A lone histidine sits on a strand of the PRC-barrel domain-containing protein from Halanaerobiaceae bacterium, in a site it shares with greasy side chains and a few charges. Our binder is a nanobody, numbered straight along its chain rather than by an antibody scheme. Nothing here is measured in a lab: structures and outcomes alike are computed.

Target: MLPDDLIGKEVVDLLGKKLGLVKKENIIIEAGSGRVESIIINNDNNKYIIPCNGIRHIGSIVVLIDNAVNFRV

Starting nanobody: QVQLVESGGGLVQAGASLRLSCAASGSLELGDFSLEGWYRQAPGKQRELVAAIIDEDGSLNYADSVKGRFTISRDRAKNMVYLQMNSLKPEDTAVYYCNFLRIRGGSVNNSWGQGTQVTVSS

This is the structural model for those sequences.
Amino acid sequence: MLPDDLIGKEVVDLLGKKLGLVKKENIIIEAGSGRVESIIINNDNNKYIIPCNGIRHIGSIVVLIDNAVNFRV
Amino acid sequence: QVQLVESGGGLVQAGASLRLSCAASGSLELGDFSLEGWYRQAPGKQRELVAAIIDEDGSLNYADSVKGRFTISRDRAKNMVYLQMNSLKPEDTAVYYCNFLRIRGGSVNNSWGQGTQVTVSS
């Protein structure tokens, strides 16, 4: 997936928890390919690192991920 | 308000099949994002996704542990969502919940049924 596939969409987990909108600065790029490696989001007092394989679906307004607790650092 | 009622659970032996049903009623309008799904929770564990339908494009999502064995489907005319569970294993033992997740205008509405028990004996 490419950064433009994610930017501006709300990250939501399978239990309905909203983590925030994806901004360009939230995206970690795989060196050499320009493809997304992971998304880093801070929400409240928690930091989440979501790898590409943690993404279940990319919708028009939502990036659906597995349960947010799985990605909490 | 959305109301969801699960049925079809029971006690079966390993290798058997069950079909779960979820009857939906109330305000069933789709949102900007909507998901219809089955989740399960075993004692002492977190609720986890089993299978989901993404209403936007009809795409299906399954937990890796159930791929090839479980099939989610729906009947929009009857407001029913089904989970066909084949080749059941003891580790499939859990309470199974029907779910309707809707996001509309930034608001999340997340509706759950009461759950139906599935017990798979070895």

In the starting model, the binder's CDR1 lies against target I61, V62 and L64, and CDR2 meets the histidine, H57, and the loop just after it. CDR3 runs along target V12, G16 and K18, while framework residues cover target L14 and L15. Each step makes replacements in the template, the best nanobody so far, and is judged against it.

Problem: Predict the direction in which L35F, I54Q and E56Y together shift affinity for the target.

Solution: Downward; affinity likely drops sharply. In the template, binder L35 grazes target L64, I54 rests on target H57, and E56 hydrogen bonds to the backbone and side chain of target S60. The variant has no reliable pose, so its contacts cannot be read and no single replacement can be blamed.

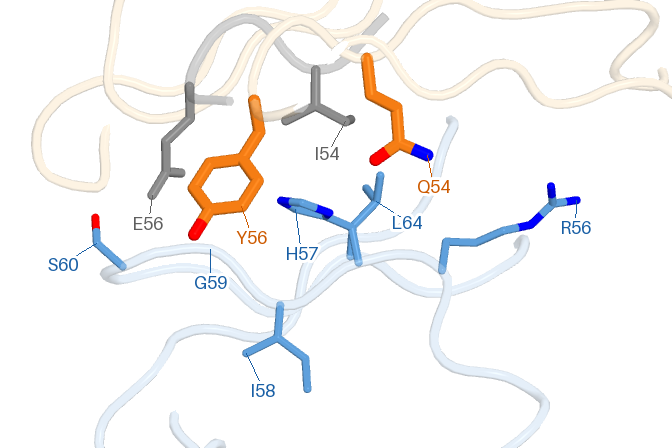
E56Y and I54Q near target H57, G59 and S60, with old side chains gray, new ones orange and target residues blue. Here and below, any dashes link polar atoms that lie close in one sampled model; the text goes by what most predictions agree on, which may be fewer bonds.

Problem: Is binding gained or reduced with F33M, D57L and L101I?

Solution: Greatly reduced, by prediction. Binder F33 normally covers target V62 and L64, while D57 brushes target H57 and L101 lies on target G16. Giving up a flat ring or adding a branch near the backbone could spoil the fit, but again the model cannot place the variant with confidence.

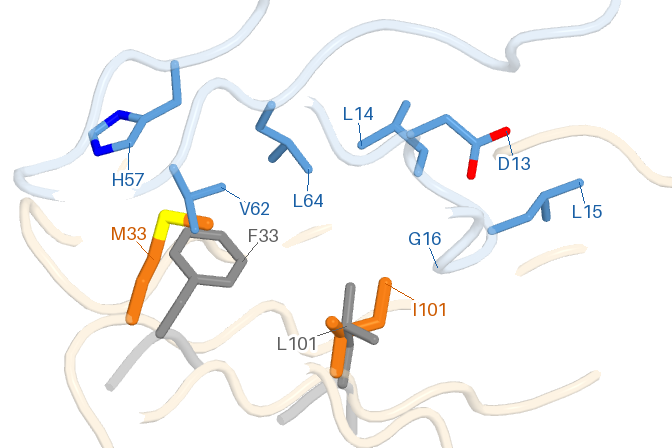
F33M and L101I with target L14, L15, G16, V62 and L64.

Problem: Does the I54V, L101M variant hold on to the target more tightly?

Solution: Seemingly yes, in the model. The smaller V54 still touches target H57. Where L101 sat on target G16, the flexible methionine lightly skims V12, D13, L14, G16 and L64. Elsewhere, binder L35 settles onto target L64 and E56 gains a hydrogen bond to target H57, so the benefit may be indirect. Both replacements enter the template.

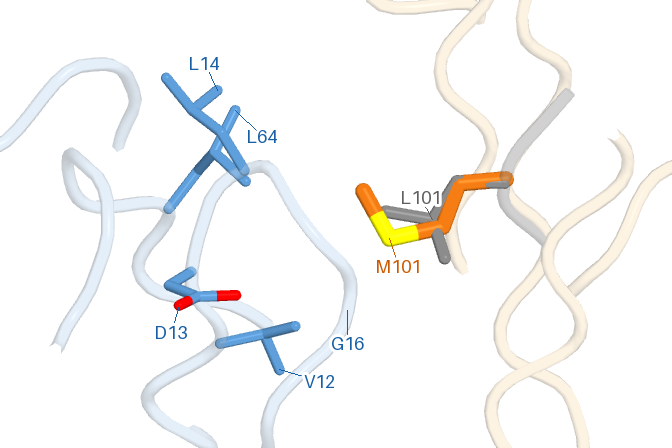
L101M among target V12, D13, L14, G16 and L64.

Problem: Are E56L, M101I and V108R expected to increase the binder's affinity?

Solution: No; a large decrease is expected. Leucine cannot make E56's hydrogen bonds to target H57 and S60, isoleucine stiffens position 101, and R108 puts a positive charge where valine lay against target G16 and the positive K18. Any of these might matter, and there is no trustworthy pose to decide among them.

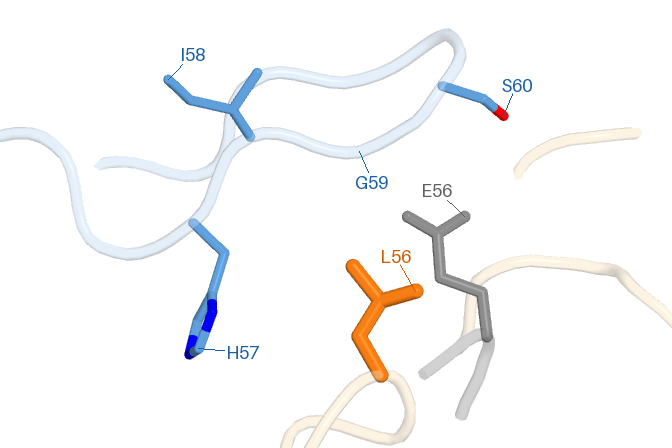
E56L beside target H57, G59 and S60.

Problem: Do E36L, V54I and I103R help or hurt?

Solution: They help, the prediction says. In CDR3, I103 lay against target V12, whereas R103 forms a salt bridge with target E10 and leans on I61. That charge pairing is the likeliest reason, though it is not tested alone. Binder position 36 has no lasting target contact either way, and the restored I54 stays on target H57. Binder M101 picks up target L15 and V108 picks up V12, while the L35 and E56 contacts gained earlier lapse. This becomes the template.

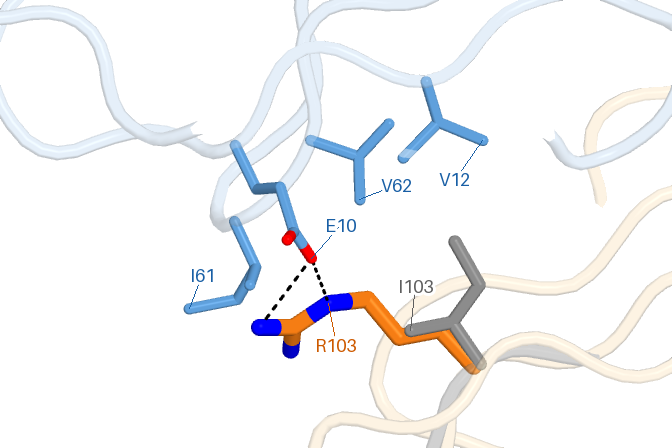
I103R with target E10, V12, I61 and V62.

Problem: Would swapping the template for the E56T, G106N variant improve our hit?

Solution: No, a large predicted setback. E56 reaches target G59 and S60, but the shorter threonine keeps no steady hold on the target. N106 retains the backbone hydrogen bond that glycine made to target K18. Binder D57 and N61 find target H57 and R56, respectively, yet apparently cannot make up the loss, and R103 leaves target I61.

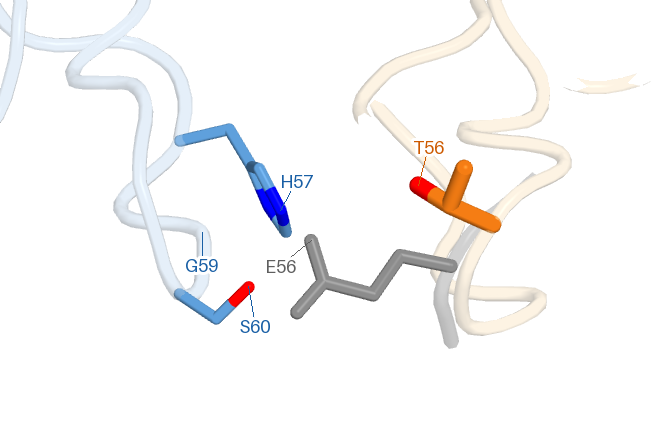
E56T near target H57, G59 and S60.

Problem: Which way do L35I, G106N and V108I shift affinity?

Solution: Downward; affinity likely drops. Locally little looks amiss: I35 sits more firmly on target L64, N106 keeps the backbone bond to target K18, and I108 covers target V12, G16 and K18 as valine did. But binder S59 loses its hydrogen bond to target H57, M101 leaves target L15, and R103 leaves target I61. Added bulk may be nudging the loops out of place.

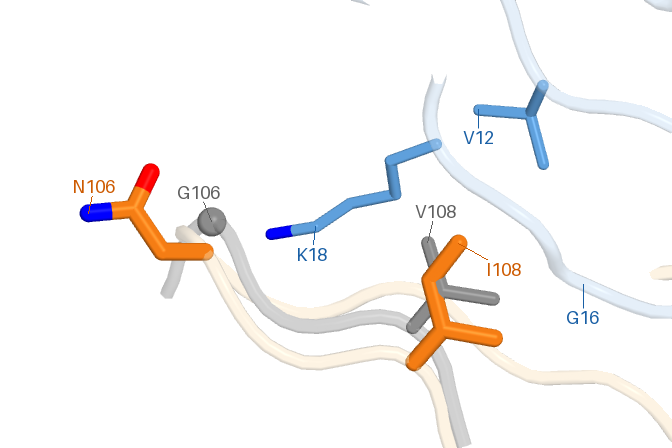
V108I and G106N with target V12, G16 and K18.

Problem: Is binding gained or reduced with D32T and G106W?

Solution: Predicted binding is much reduced. T32 touches target I61 as aspartate did, and W106 preserves the backbone bond to target K18, so the contacts do not explain the drop. One possibility is that CDR3 needs a backbone bend at 106 that only glycine makes easily.

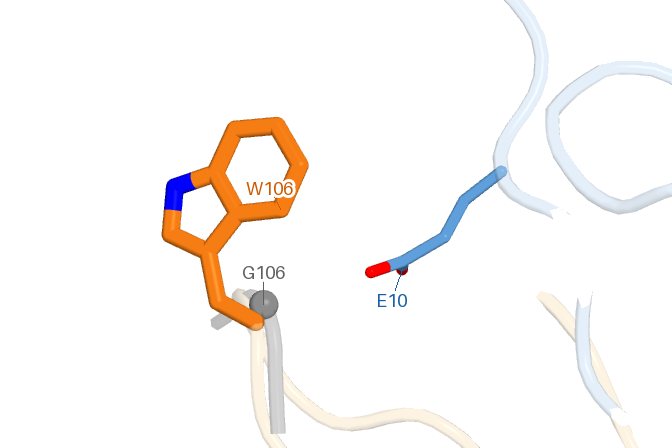
G106W near target E10.

Problem: Does the D32S, I54A variant grip the target more tightly?

Solution: Seemingly not; its modelled grip loosens a great deal. S32 still meets target I61 and A54 still meets target H57, but alanine offers that ring far less surface. Binder S59 also loses its bond to H57, though L35 gains target L64. Thinner cover for the histidine may be the cause, or the loss of D32's charge.

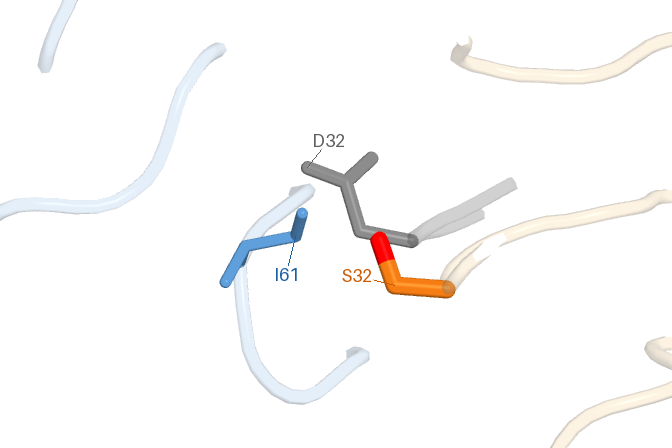
D32S next to target I61.

Problem: Are L30G and S107E expected to increase affinity?

Solution: Yes, an increase is expected. In CDR3, S107 only brushes target K18, while the longer, negative glutamate forms a salt bridge with it. Position 30 in CDR1 makes no steady target contact as leucine or glycine, though it could affect the loop's shape, and binder L35 returns to target L64. The bridge is the more direct explanation, but the replacements come as a pair, and both join the template.

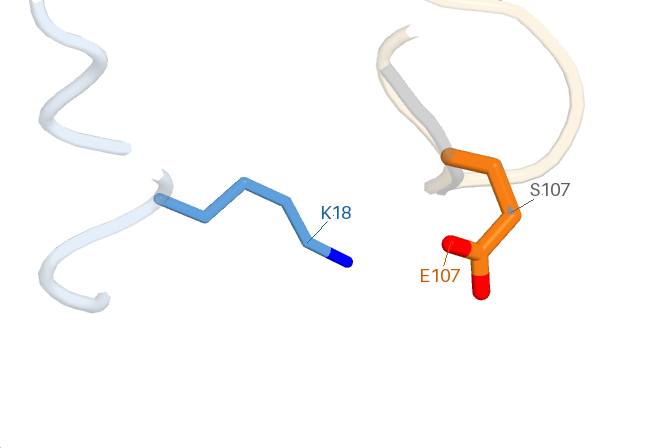
S107E beside target K18.

Problem: Do N61W and V108W help or hurt?

Solution: They are predicted to hurt badly. Binder W61 lies on target R56 as asparagine did. W108 keeps valine's target V12 and K18, gives up G16, reaches V62 and hydrogen bonds to E10. Meanwhile binder F33 loses target L64, and binder S59 and Y62 lose their hydrogen bonds to target H57 and R56. The big rings seem to win local contact at the expense of the wider fit.

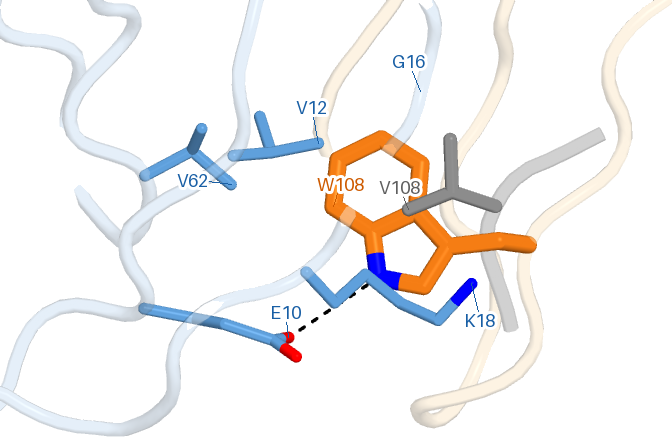
V108W among target E10, V12, G16, K18 and V62.

Problem: Would trading the template for the R103I, E107D variant improve our hit?

Solution: No, a computed setback. I103 falls back onto target V12, abandoning E10 and I61. D107 keeps its negative charge but, one carbon shorter, no longer holds target K18. With these salt bridges gone, binder E56 and S59 also shed hydrogen bonds to target S60 and H57. Charge seems to need enough reach to be useful.

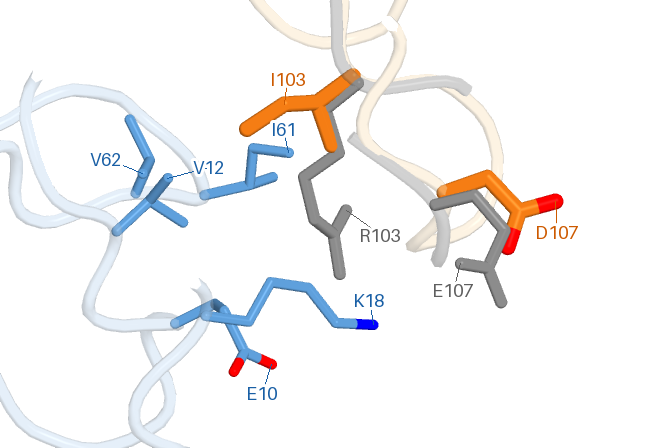
R103I and E107D with target E10, V12, K18, I61 and V62.

Problem: Predict how F33L and G106A shift affinity.

Solution: Downward; affinity likely falls a long way. The whole pose moves. L33 lands on target V12 instead of V62 and L64, and A106 lacks glycine's backbone bond to target K18. Even framework Y39 loses its hydrogen bond to target L14 and its contact with L15. Either replacement could be what unseats the binder.

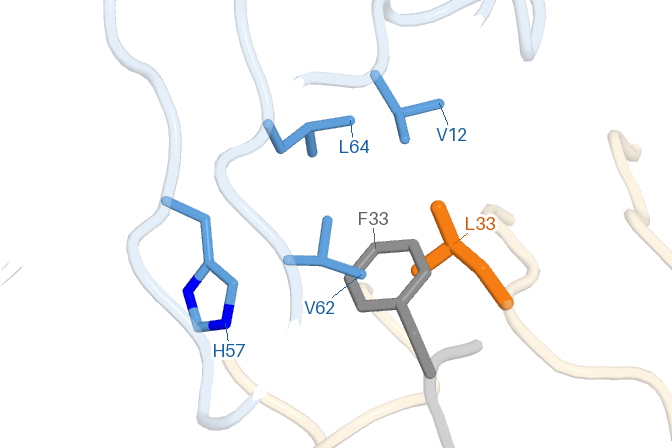
F33L with target V12, H57, V62 and L64.

Problem: Is binding gained or reduced with F33M and R103L?

Solution: Strongly reduced in the prediction. M33 keeps phenylalanine's contacts with target V62 and L64 and adds H57. L103 trades the salt bridge to target E10 and contact with I61 for greasy contact with V12 and V62. Binder M101 also slips off target L15 and G16. Extra hydrophobic contact appears a poor substitute for the charge pair, though the missing ring may count too.

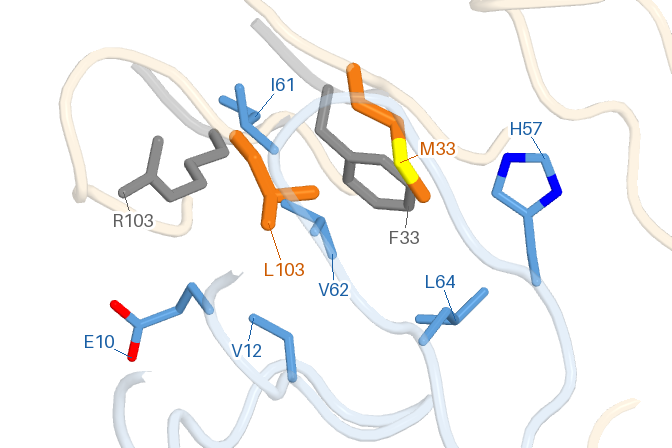
F33M and R103L with target E10, V12, H57, I61, V62 and L64.

Problem: Does the E56F, N61S variant hold the target more tightly?

Solution: Seemingly not; its predicted hold is far weaker. Phenylalanine cannot replace E56's hydrogen bonds to target S60 and finds no stable contact, and binder S61 lets go of target R56. The losses spread to the framework, where Y39 leaves target L15 and R47 loses its backbone bond to target N67. CDR2 may help seat the whole nanobody.

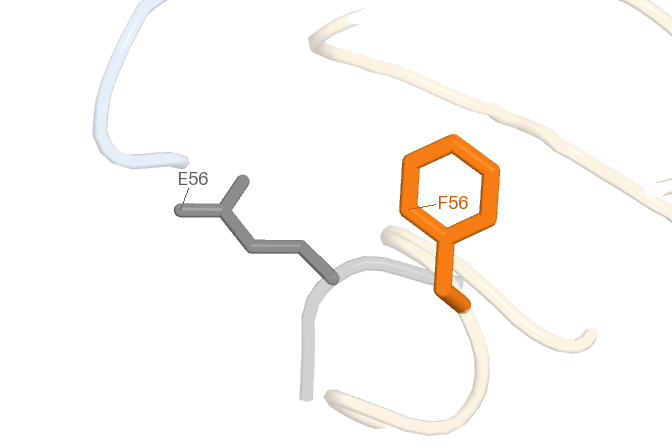
E56F, with the old binder laid onto the new pose and no target residue near enough to draw.

Problem: Are D32E, E56D and E107L expected to increase affinity?

Solution: No; a large decrease is expected. E32 stays on target I61, but D56 loses target G59 and S60, and uncharged L107 gives up the salt bridge to target K18. Aspartate has glutamate's charge, so its lost contacts suggest that length matters at 56 as well.

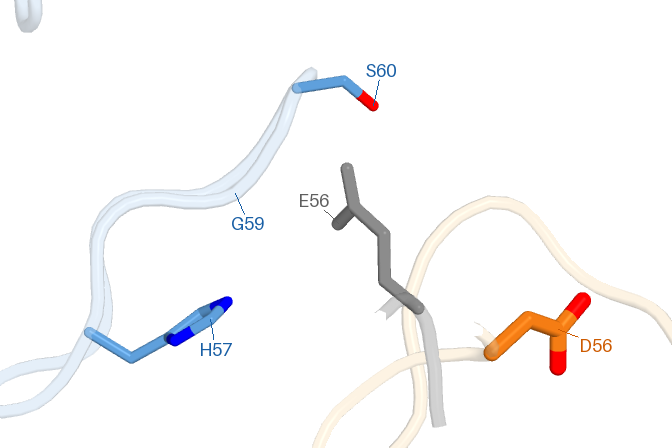
E56D near target H57, G59 and S60.

Problem: Do N61L, M101N and N110V help or hurt?

Solution: They hurt considerably, according to the model. Binder L61 only grazes target R56, where asparagine rested. Polar N101 skims the target's L14, L15 and G16, which methionine covered, and V110 cannot make asparagine's hydrogen bond to the backbone of target L15. That loop appears to want both a greasy cover and a polar partner for its backbone.

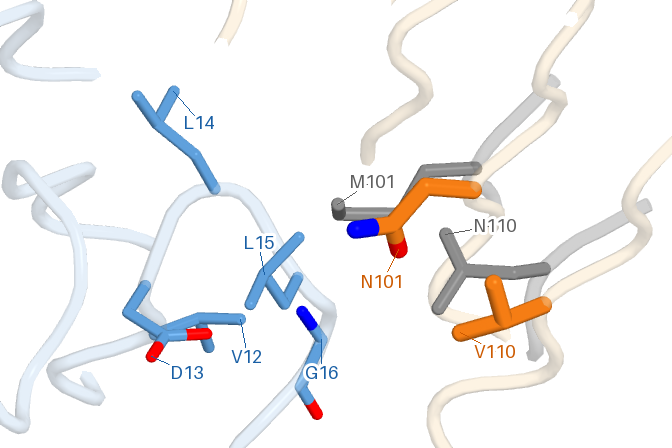
M101N and N110V along target V12, D13, L14, L15 and G16.

Problem: Would swapping in the F33W, R103K variant improve our hit?

Solution: No, a predicted setback. W33 keeps target V62 and L64 and adds I61. K103 keeps the salt bridge to target E10 but leans on V62 rather than I61, and binder L35 comes off target L64. The main contacts survive, so they explain little, and the cost may lie in finer points of shape.

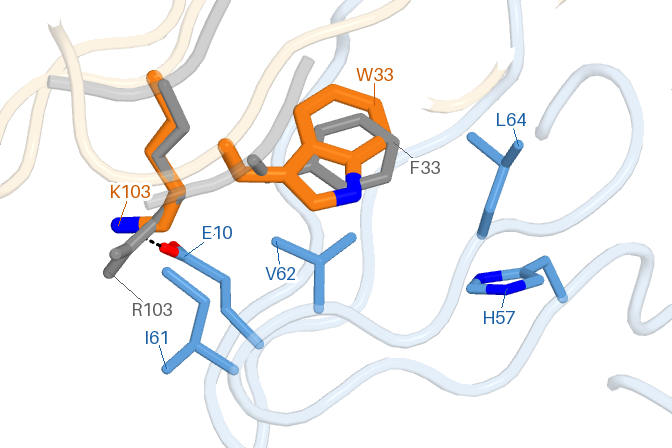
F33W and R103K with target E10, H57, I61, V62 and L64.

The best design overall is the template from step 10, which carries L30G, E36L, L101M, I103R and S107E. It is predicted to bind far better than the starting nanobody, with a confidently modelled interface.

Final nanobody: QVQLVESGGGLVQAGASLRLSCAASGSLEGGDFSLLGWYRQAPGKQRELVAAIIDEDGSLNYADSVKGRFTISRDRAKNMVYLQMNSLKPEDTAVYYCNFMRRRGGEVNNSWGQGTQVTVSS

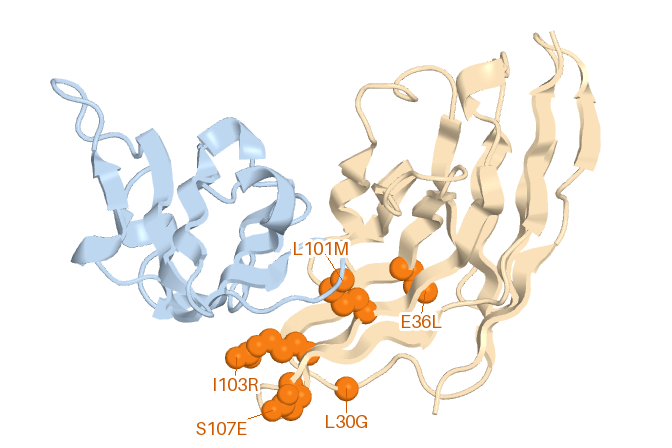
The whole final complex, with the target pale blue, the binder pale orange and side chains that differ from the start as orange spheres.

What does this target want? Since replacements always come in groups, each preference is an inference. The predictions favor a hydrophobic center: binder F33 and L35 on target V62 and L64, M101 over target L14 to G16, a compact V108 on target V12, and framework Y39, L49 and W112 around the target's L14 and L15. Beside it they favor long, complementary charges, with R103 facing target E10 and E107 facing target K18.

They also favor keeping the polar anchors: binder E56 at target S60, S59 with a substantial aliphatic residue at 54 by target H57, and N110 at the backbone of target L15. Every variant that replaces E56 or G106 is predicted to bind less well. The models argue against shortening the glutamates, trading charged or hydrogen-bonding side chains for greasy ones, and adding large rings merely to touch more of the target.